Side-chain replacements in a nanobody against a DUF5666 domain

The target is a DUF5666 domain-containing protein from Cyanophyceae, or possibly one domain of it: MIEVTGTIDKQDVGVGTWVIKATDGTVYELRQLPNDLKQKGLKAVVTGTVLEDAMSIAMVGPILSVTKAATL

The starting binder is a nanobody (VHH): QVQLVETGGGSVQAGDSLTLSCAASERLSSLSRIGWYRQVPGKEREPVAALTIRRDTPNYADSVEGRFTISRDNAKNTMYLRMSSLKPEDTAVYYCAALERPRERPSPVYWGQGTQVTVSS

Computed backbone of the complex, before any changes:
Amino acid sequence: MIEVTGTIDKQDVGVGTWVIKATDGTVYELRQLPNDLKQKGLKAVVTGTVLEDAMSIAMVGPILSVTKAATL
Amino acid sequence: QVQLVETGGGSVQAGDSLTLSCAASERLSSLSRIGWYRQVPGKEREPVAALTIRRDTPNYADSVEGRFTISRDNAKNTMYLRMSSLKPEDTAVYYCAALERPRERPSPVYWGQGTQVTVSS
């Protein structure tokens, strides 16, 4: 379980991929991001689990399954 | 930290096959995903194929499914993209990419320098 602070964005990969661009420079592909946080440019804190073996055609970064999220 | 070198690009005719190779400087088992992107000049890079290493499970873009196959050879630290039934719209610079298993931050994606594939009608 990790906590990530960063900026929400949508990448044009596949059918469109929501990511958080973490303050440390890591880009996480997000799974189960709440709909109210699906906003490009939104500053947020998300908490979740990294899915090391999940499939994705997107090579944007590690995959994070969100369990908690809040806007800043 | 991870170096990737593509080889195998070239010029072929529509309907031909071509196999790209990507040699990695690290063991493939230290990676979580490997993949291929392509870029037509003036456009954004687009994904072509990816392989989840531990699951040995491929994933493909709709435009190439059934024609392209991603694979790997762990002993050679090399991944491949076998492309068949090539079309002129497959013309692009092809890049391999790799993601290390996330251990510490930051966790960047590593890219090769690219290899040109040209398909003439």

Numbering is sequential along each chain and follows no antibody scheme. All structures and binding effects here are computed, and none is measured.

The site centres on a target loop running from E52 to P62, with acidic E52 and D53 followed by hydrophobic M55, I57 and M59. Nearby lie the target's strand residues I2, T26, Y28, V50 and I63, and its loop residue D24. The binder's CDR1 and framework meet the stretch around target M59, CDR2 faces target D53 to I57, and CDR3 extends from the loop to the strands. Each candidate is compared with the reference, the best design so far, which is initially the starting binder.

1. If the binder takes on A97T in CDR3, its engagement with the target will likely be preserved. Threonine adds a methyl and a hydroxyl but packs against target M59 just as alanine does, while binder T52 trades target D53 for M55. There seems to be room for the larger side chain, with no clear benefit here. The reference stays.

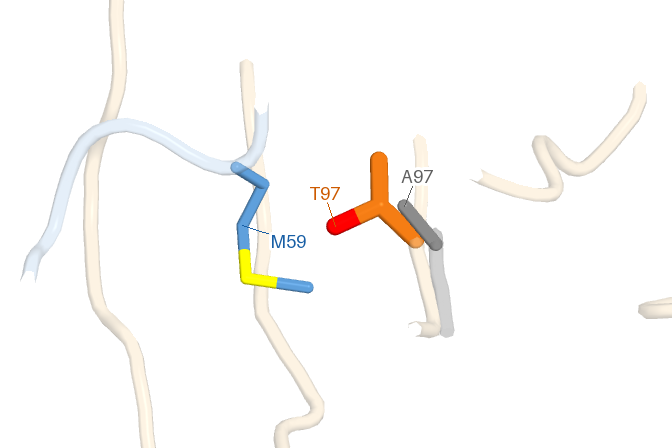
Binder A97T beside target M59, with the old side chain in gray, the new one in orange and the target in blue. Here and below, any dashes link polar atoms that lie close in one sampled model; the text counts only contacts that most of the models share.

2. Checked in silico, R33F in CDR1 with T52Y, T57W and N59H in CDR2 looks like a large downgrade. In the reference, binder R33 hydrogen-bonds to the backbone of target A58 and G61, while the other three rest on target D53, M55 and I57, respectively. The candidate cannot be placed reliably. Four new rings may crowd the loop, but no single replacement can be blamed.

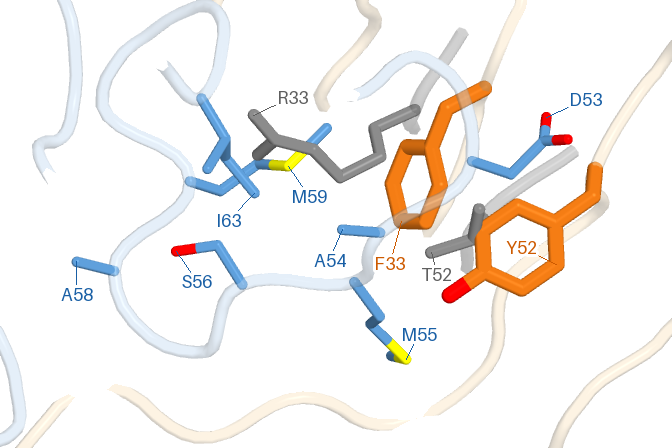
Binder R33F and T52Y, with target D53 to S56, A58, M59 and I63.

3. For T57K in CDR2, the predicted verdict is neutral. Threonine and lysine both lie against target M55. The hydrocarbon part of lysine can presumably supply that contact, while its charge finds no partner. The reference is unchanged.

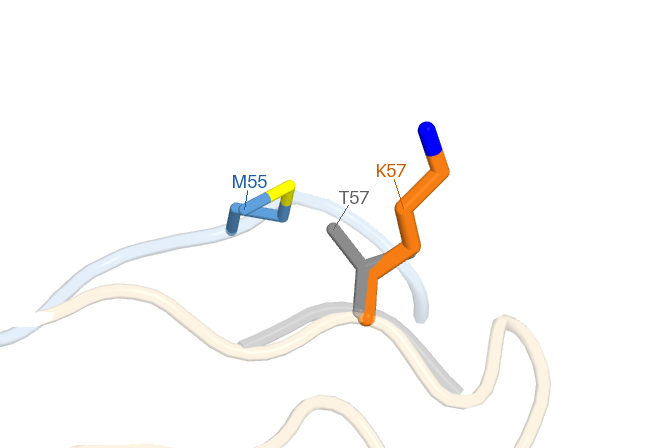
Binder T57K next to target M55.

4. With R33W alone, engagement will likely be severely impaired. The binder's arginine packs against target M59 and I63 as well as donating hydrogen bonds to the loop backbone. With tryptophan, no dependable binding geometry emerges. A rigid ring probably cannot reproduce the pairing of a flexible stem with a tip rich in donors, so R33 stays.

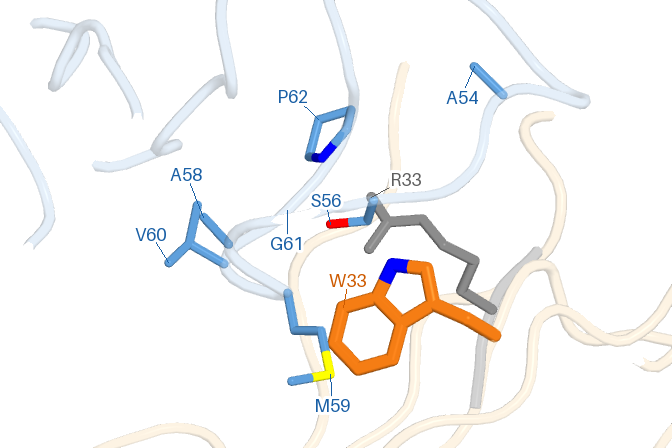
Binder R33W among target A54, S56 and A58 to P62.

5. In silico, G35R in CDR1 looks like a major downgrade. The binder's glycine only grazes target M59, and the arginine candidate has no convincing placement on the target. A residue with little contact can still matter: glycine may be leaving the space that the methionine needs.

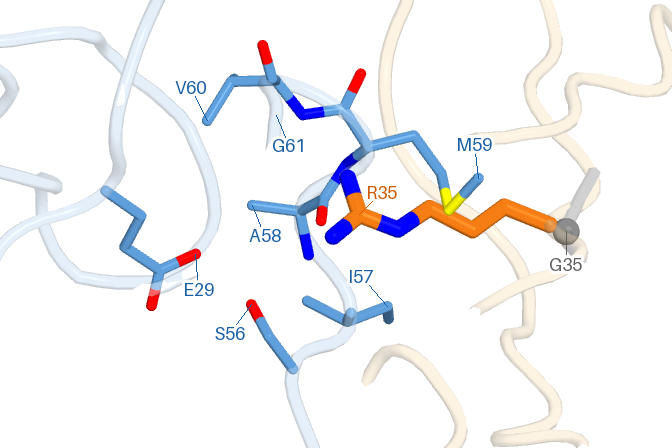
Binder G35R laid onto the reference pose, with target E29 and S56 to G61.

6. The computed verdict on R105N in CDR3 is a large loss. Binder R105 packs on target D24 and hydrogen-bonds to target Y28, whereas asparagine keeps no stable contact. Binder S107 also loses its backbone hydrogen bond to target T26 and its packing on P62, although binder P106 now touches T26. Asparagine is polar, but probably too short to hold this part of CDR3 in place.

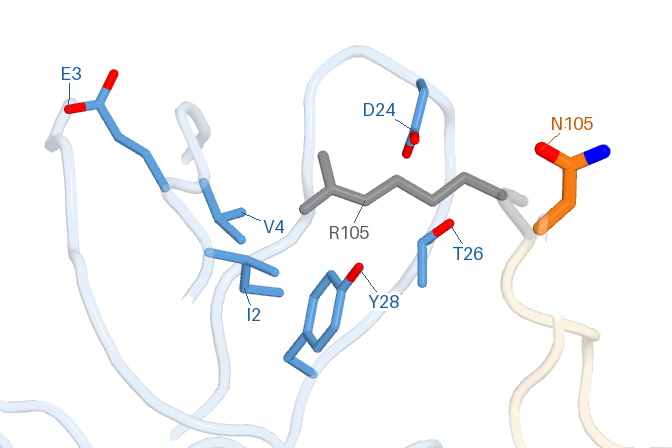
Binder R105N near target I2, E3, V4, D24, T26 and Y28.

7. If the binder takes on R105I instead, engagement will likely be impaired. Isoleucine also fails to hold the target, and binder S107 loses the same contacts. Neither a short polar nor a branched hydrophobic side chain substitutes, which suggests that arginine's reach and charged tip matter. The reference keeps R105.

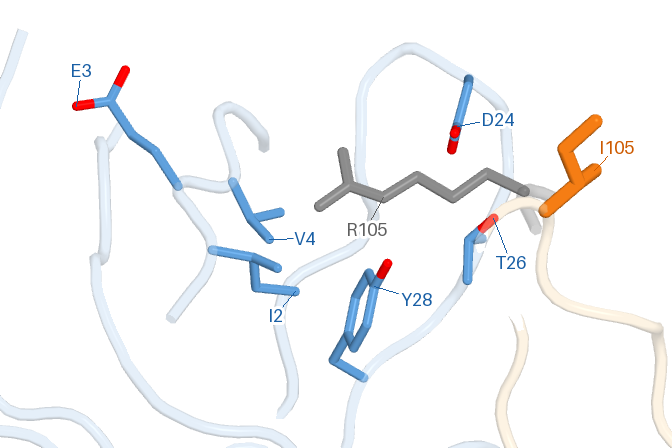
Binder R105I near target I2, E3, V4, D24, T26 and Y28.

8. Modelling G35D points to a large downgrade. Aspartate packs on target M59, which glycine scarcely touches, but the whole binder shifts. Binder R33 gives up target A58, G61 and I63 and bonds to the backbone of target A54, while framework Y37 gains target S56 and A58. Both charged replacements at binder position 35 fare badly, consistent with a tight, nonpolar space.

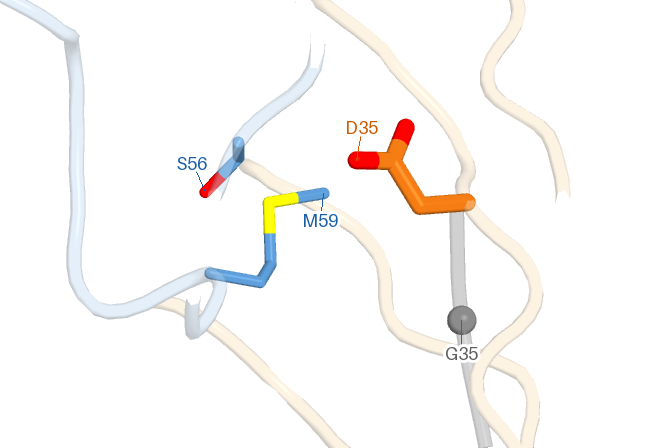
Binder G35D beside target S56 and M59.

9. For N59G in CDR2, the predicted verdict is a gain. Asparagine packs on target I57, while glycine just brushes M55 and I57. Binder R33 moves a hydrogen bond from the backbone of target A58 to that of S56, where it also packs. Binder Y37 moves its bond from target M59 to A58, and binder T52 leaves target D53. Removing the side chain may let the loop settle more comfortably. This candidate becomes the reference.

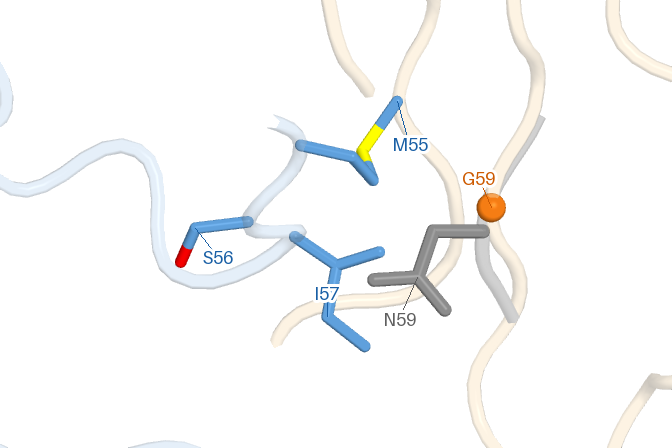
Binder N59G with target M55, S56 and I57.

10. With R54L in CDR2, engagement will likely be impaired. In the current reference, binder R54 both packs on target D53 and forms a salt bridge with it. Leucine retains only the packing, so the missing charge pair is the probable cost. R54 stays.

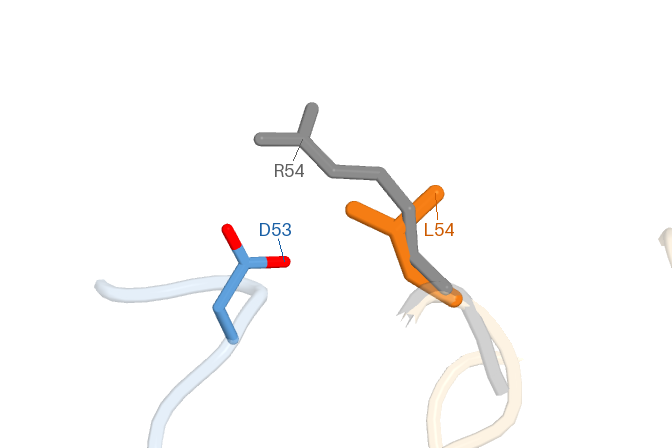
Binder R54L facing target D53.

11. Checked again, now alongside N59G, A97T looks like an upgrade in silico. Alanine and threonine each make only faint contact with target M59, but binder R54 gains packing and a salt bridge with target E52. The local contacts do not explain this distant change. Compared with candidate 1, the result suggests that a replacement's value depends on its background. T97 joins the reference.

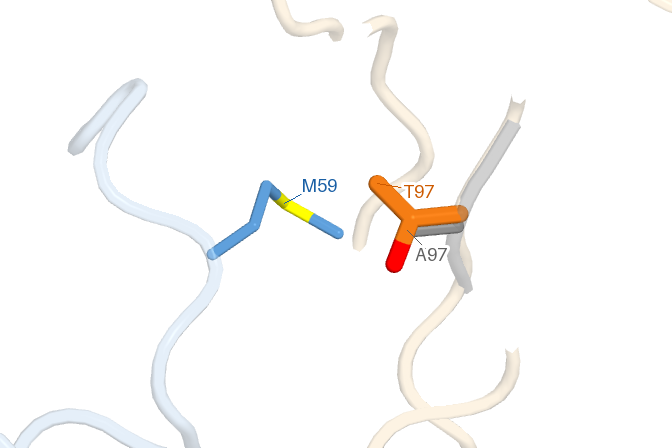
Binder A97T beside target M59, in the design carrying N59G.

12. The computed verdict on R33E, T57N, T97I and L99V together is a heavy loss. In the reference, binder R33 bonds to the backbone of target S56, L99 lies on target M59 and G61, and T57 and T97 barely reach the target. The candidate yields no trustworthy arrangement. Glutamate cannot donate arginine's hydrogen bonds, making it a plausible culprit, but the replacements are not separated.

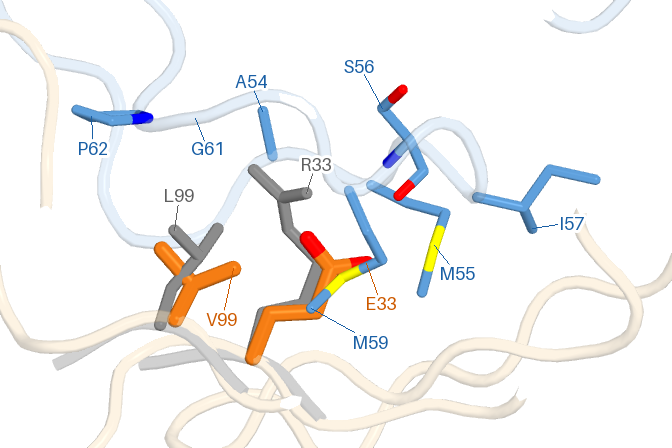
Binder R33E and L99V laid onto the reference pose, with target A54 to I57, M59, G61 and P62.

13. If the binder takes on L99I in CDR3, engagement will likely be preserved. Isoleucine keeps leucine's packing on target M59 and G61 and also touches P62. This patch appears to accept either shape of aliphatic side chain, and the reference keeps leucine.

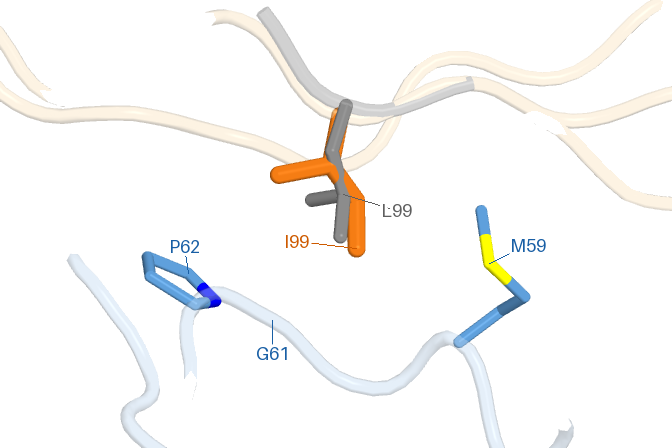
Binder L99I against target M59, G61 and P62.

14. In silico, T97H looks like a downgrade. Where threonine scarcely meets target M59, histidine packs on it and hydrogen-bonds to its backbone, and binder P47 gains target A58. However, binder S32, R33 and Y37 lose their packing on target E52, S56 and M59, respectively. The ring may win its own contacts by displacing its neighbours. T97 stays.

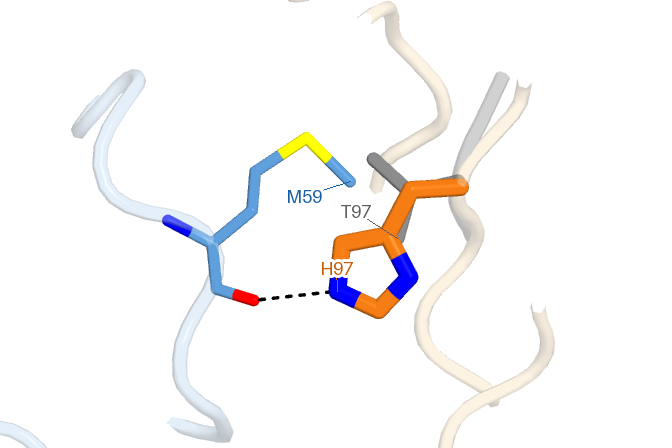
Binder T97H beside target M59.

15. For L99I, R101F, P102F and S107A together, all in CDR3, the predicted verdict is a gain. Binder P102 touches target V50 and E52, whereas F102 spreads over target I2, Y28, V50 and P62 and makes a backbone hydrogen bond to E52. Binder F101 packs on E52 without arginine's salt bridge, I99 retains leucine's contacts, and A107 keeps the backbone bond to target T26. Binder S32 trades packing on E52 for hydrogen bonds and R105 reaches target I2, while R33 and R54 shed some packing. Covering the hydrophobic patch may help, though this candidate alone cannot assign credit. It becomes the reference.

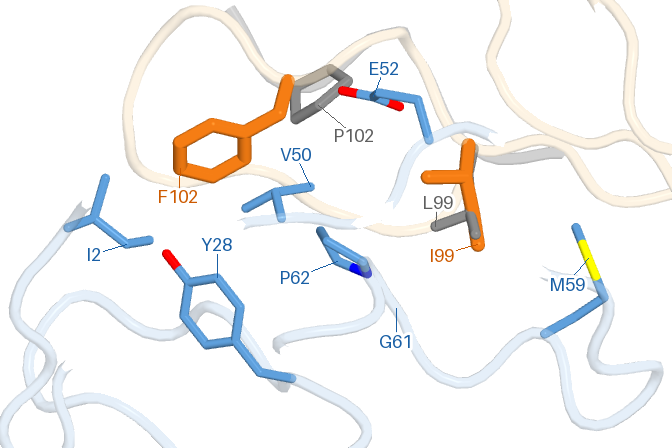
Binder P102F and L99I, with target I2, Y28, V50, E52, M59, G61 and P62.

16. With F102P, which restores the proline, engagement will likely be impaired. Of phenylalanine's contacts, only target P62 remains, and proline has no backbone NH to donate to target E52. Binder S32 loses its hydrogen bonds to E52 and R105 leaves target I2. Some older contacts return, including the salt bridge from binder R54 to E52, but apparently do not compensate. This isolates F102 as a contributor, and it stays.

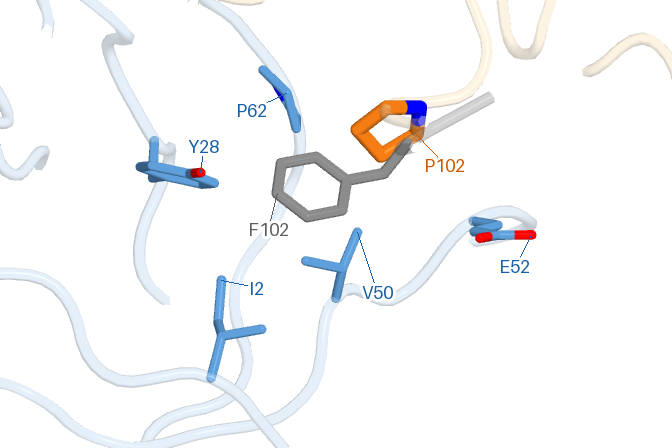
Binder F102P with target I2, Y28, V50, E52 and P62.

The best design is candidate 15, which carries N59G, A97T, L99I, R101F, P102F and S107A. It is predicted to bind far better than the starting nanobody, with a confidently modelled interface: QVQLVETGGGSVQAGDSLTLSCAASERLSSLSRIGWYRQVPGKEREPVAALTIRRDTPGYADSVEGRFTISRDNAKNTMYLRMSSLKPEDTAVYYCTAIEFFRERPAPVYWGQGTQVTVSS

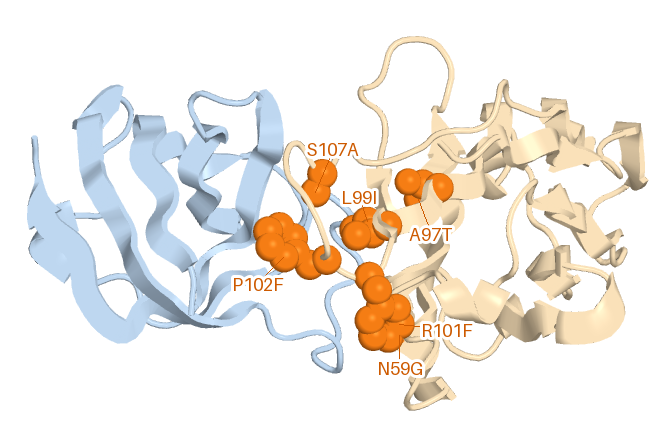
The final complex, with the target in pale blue, the binder in pale orange and side chains that differ from the start as orange spheres.

The predictions favor a binder that grips the backbone of the target's loop while leaving room for its hydrophobic side chains. Binder R33 supplies hydrogen bonds to target S56 and G61, and Y37 to target A58. Around target M59, the preference is for glycine at binder position 35, threonine at 97 and leucine or isoleucine at 99. Glycine at binder position 59 suits the stretch near target M55 and I57, which framework P47 and CDR2 residues A50 and T52 cover.

Toward the edges, the models favor positive charge facing target D53, from binder R54 and R55, and a long arginine at binder position 105 near target I2, E3 and D24. Phenylalanine at binder position 102 covers the patch of target I2, Y28, V50 and P62, while the backbone at binder position 107 bonds to target T26. The changes predicted to be worth avoiding are replacing R33, R54 or R105, putting a charged side chain at 35 or histidine at 97, and returning to proline at 102.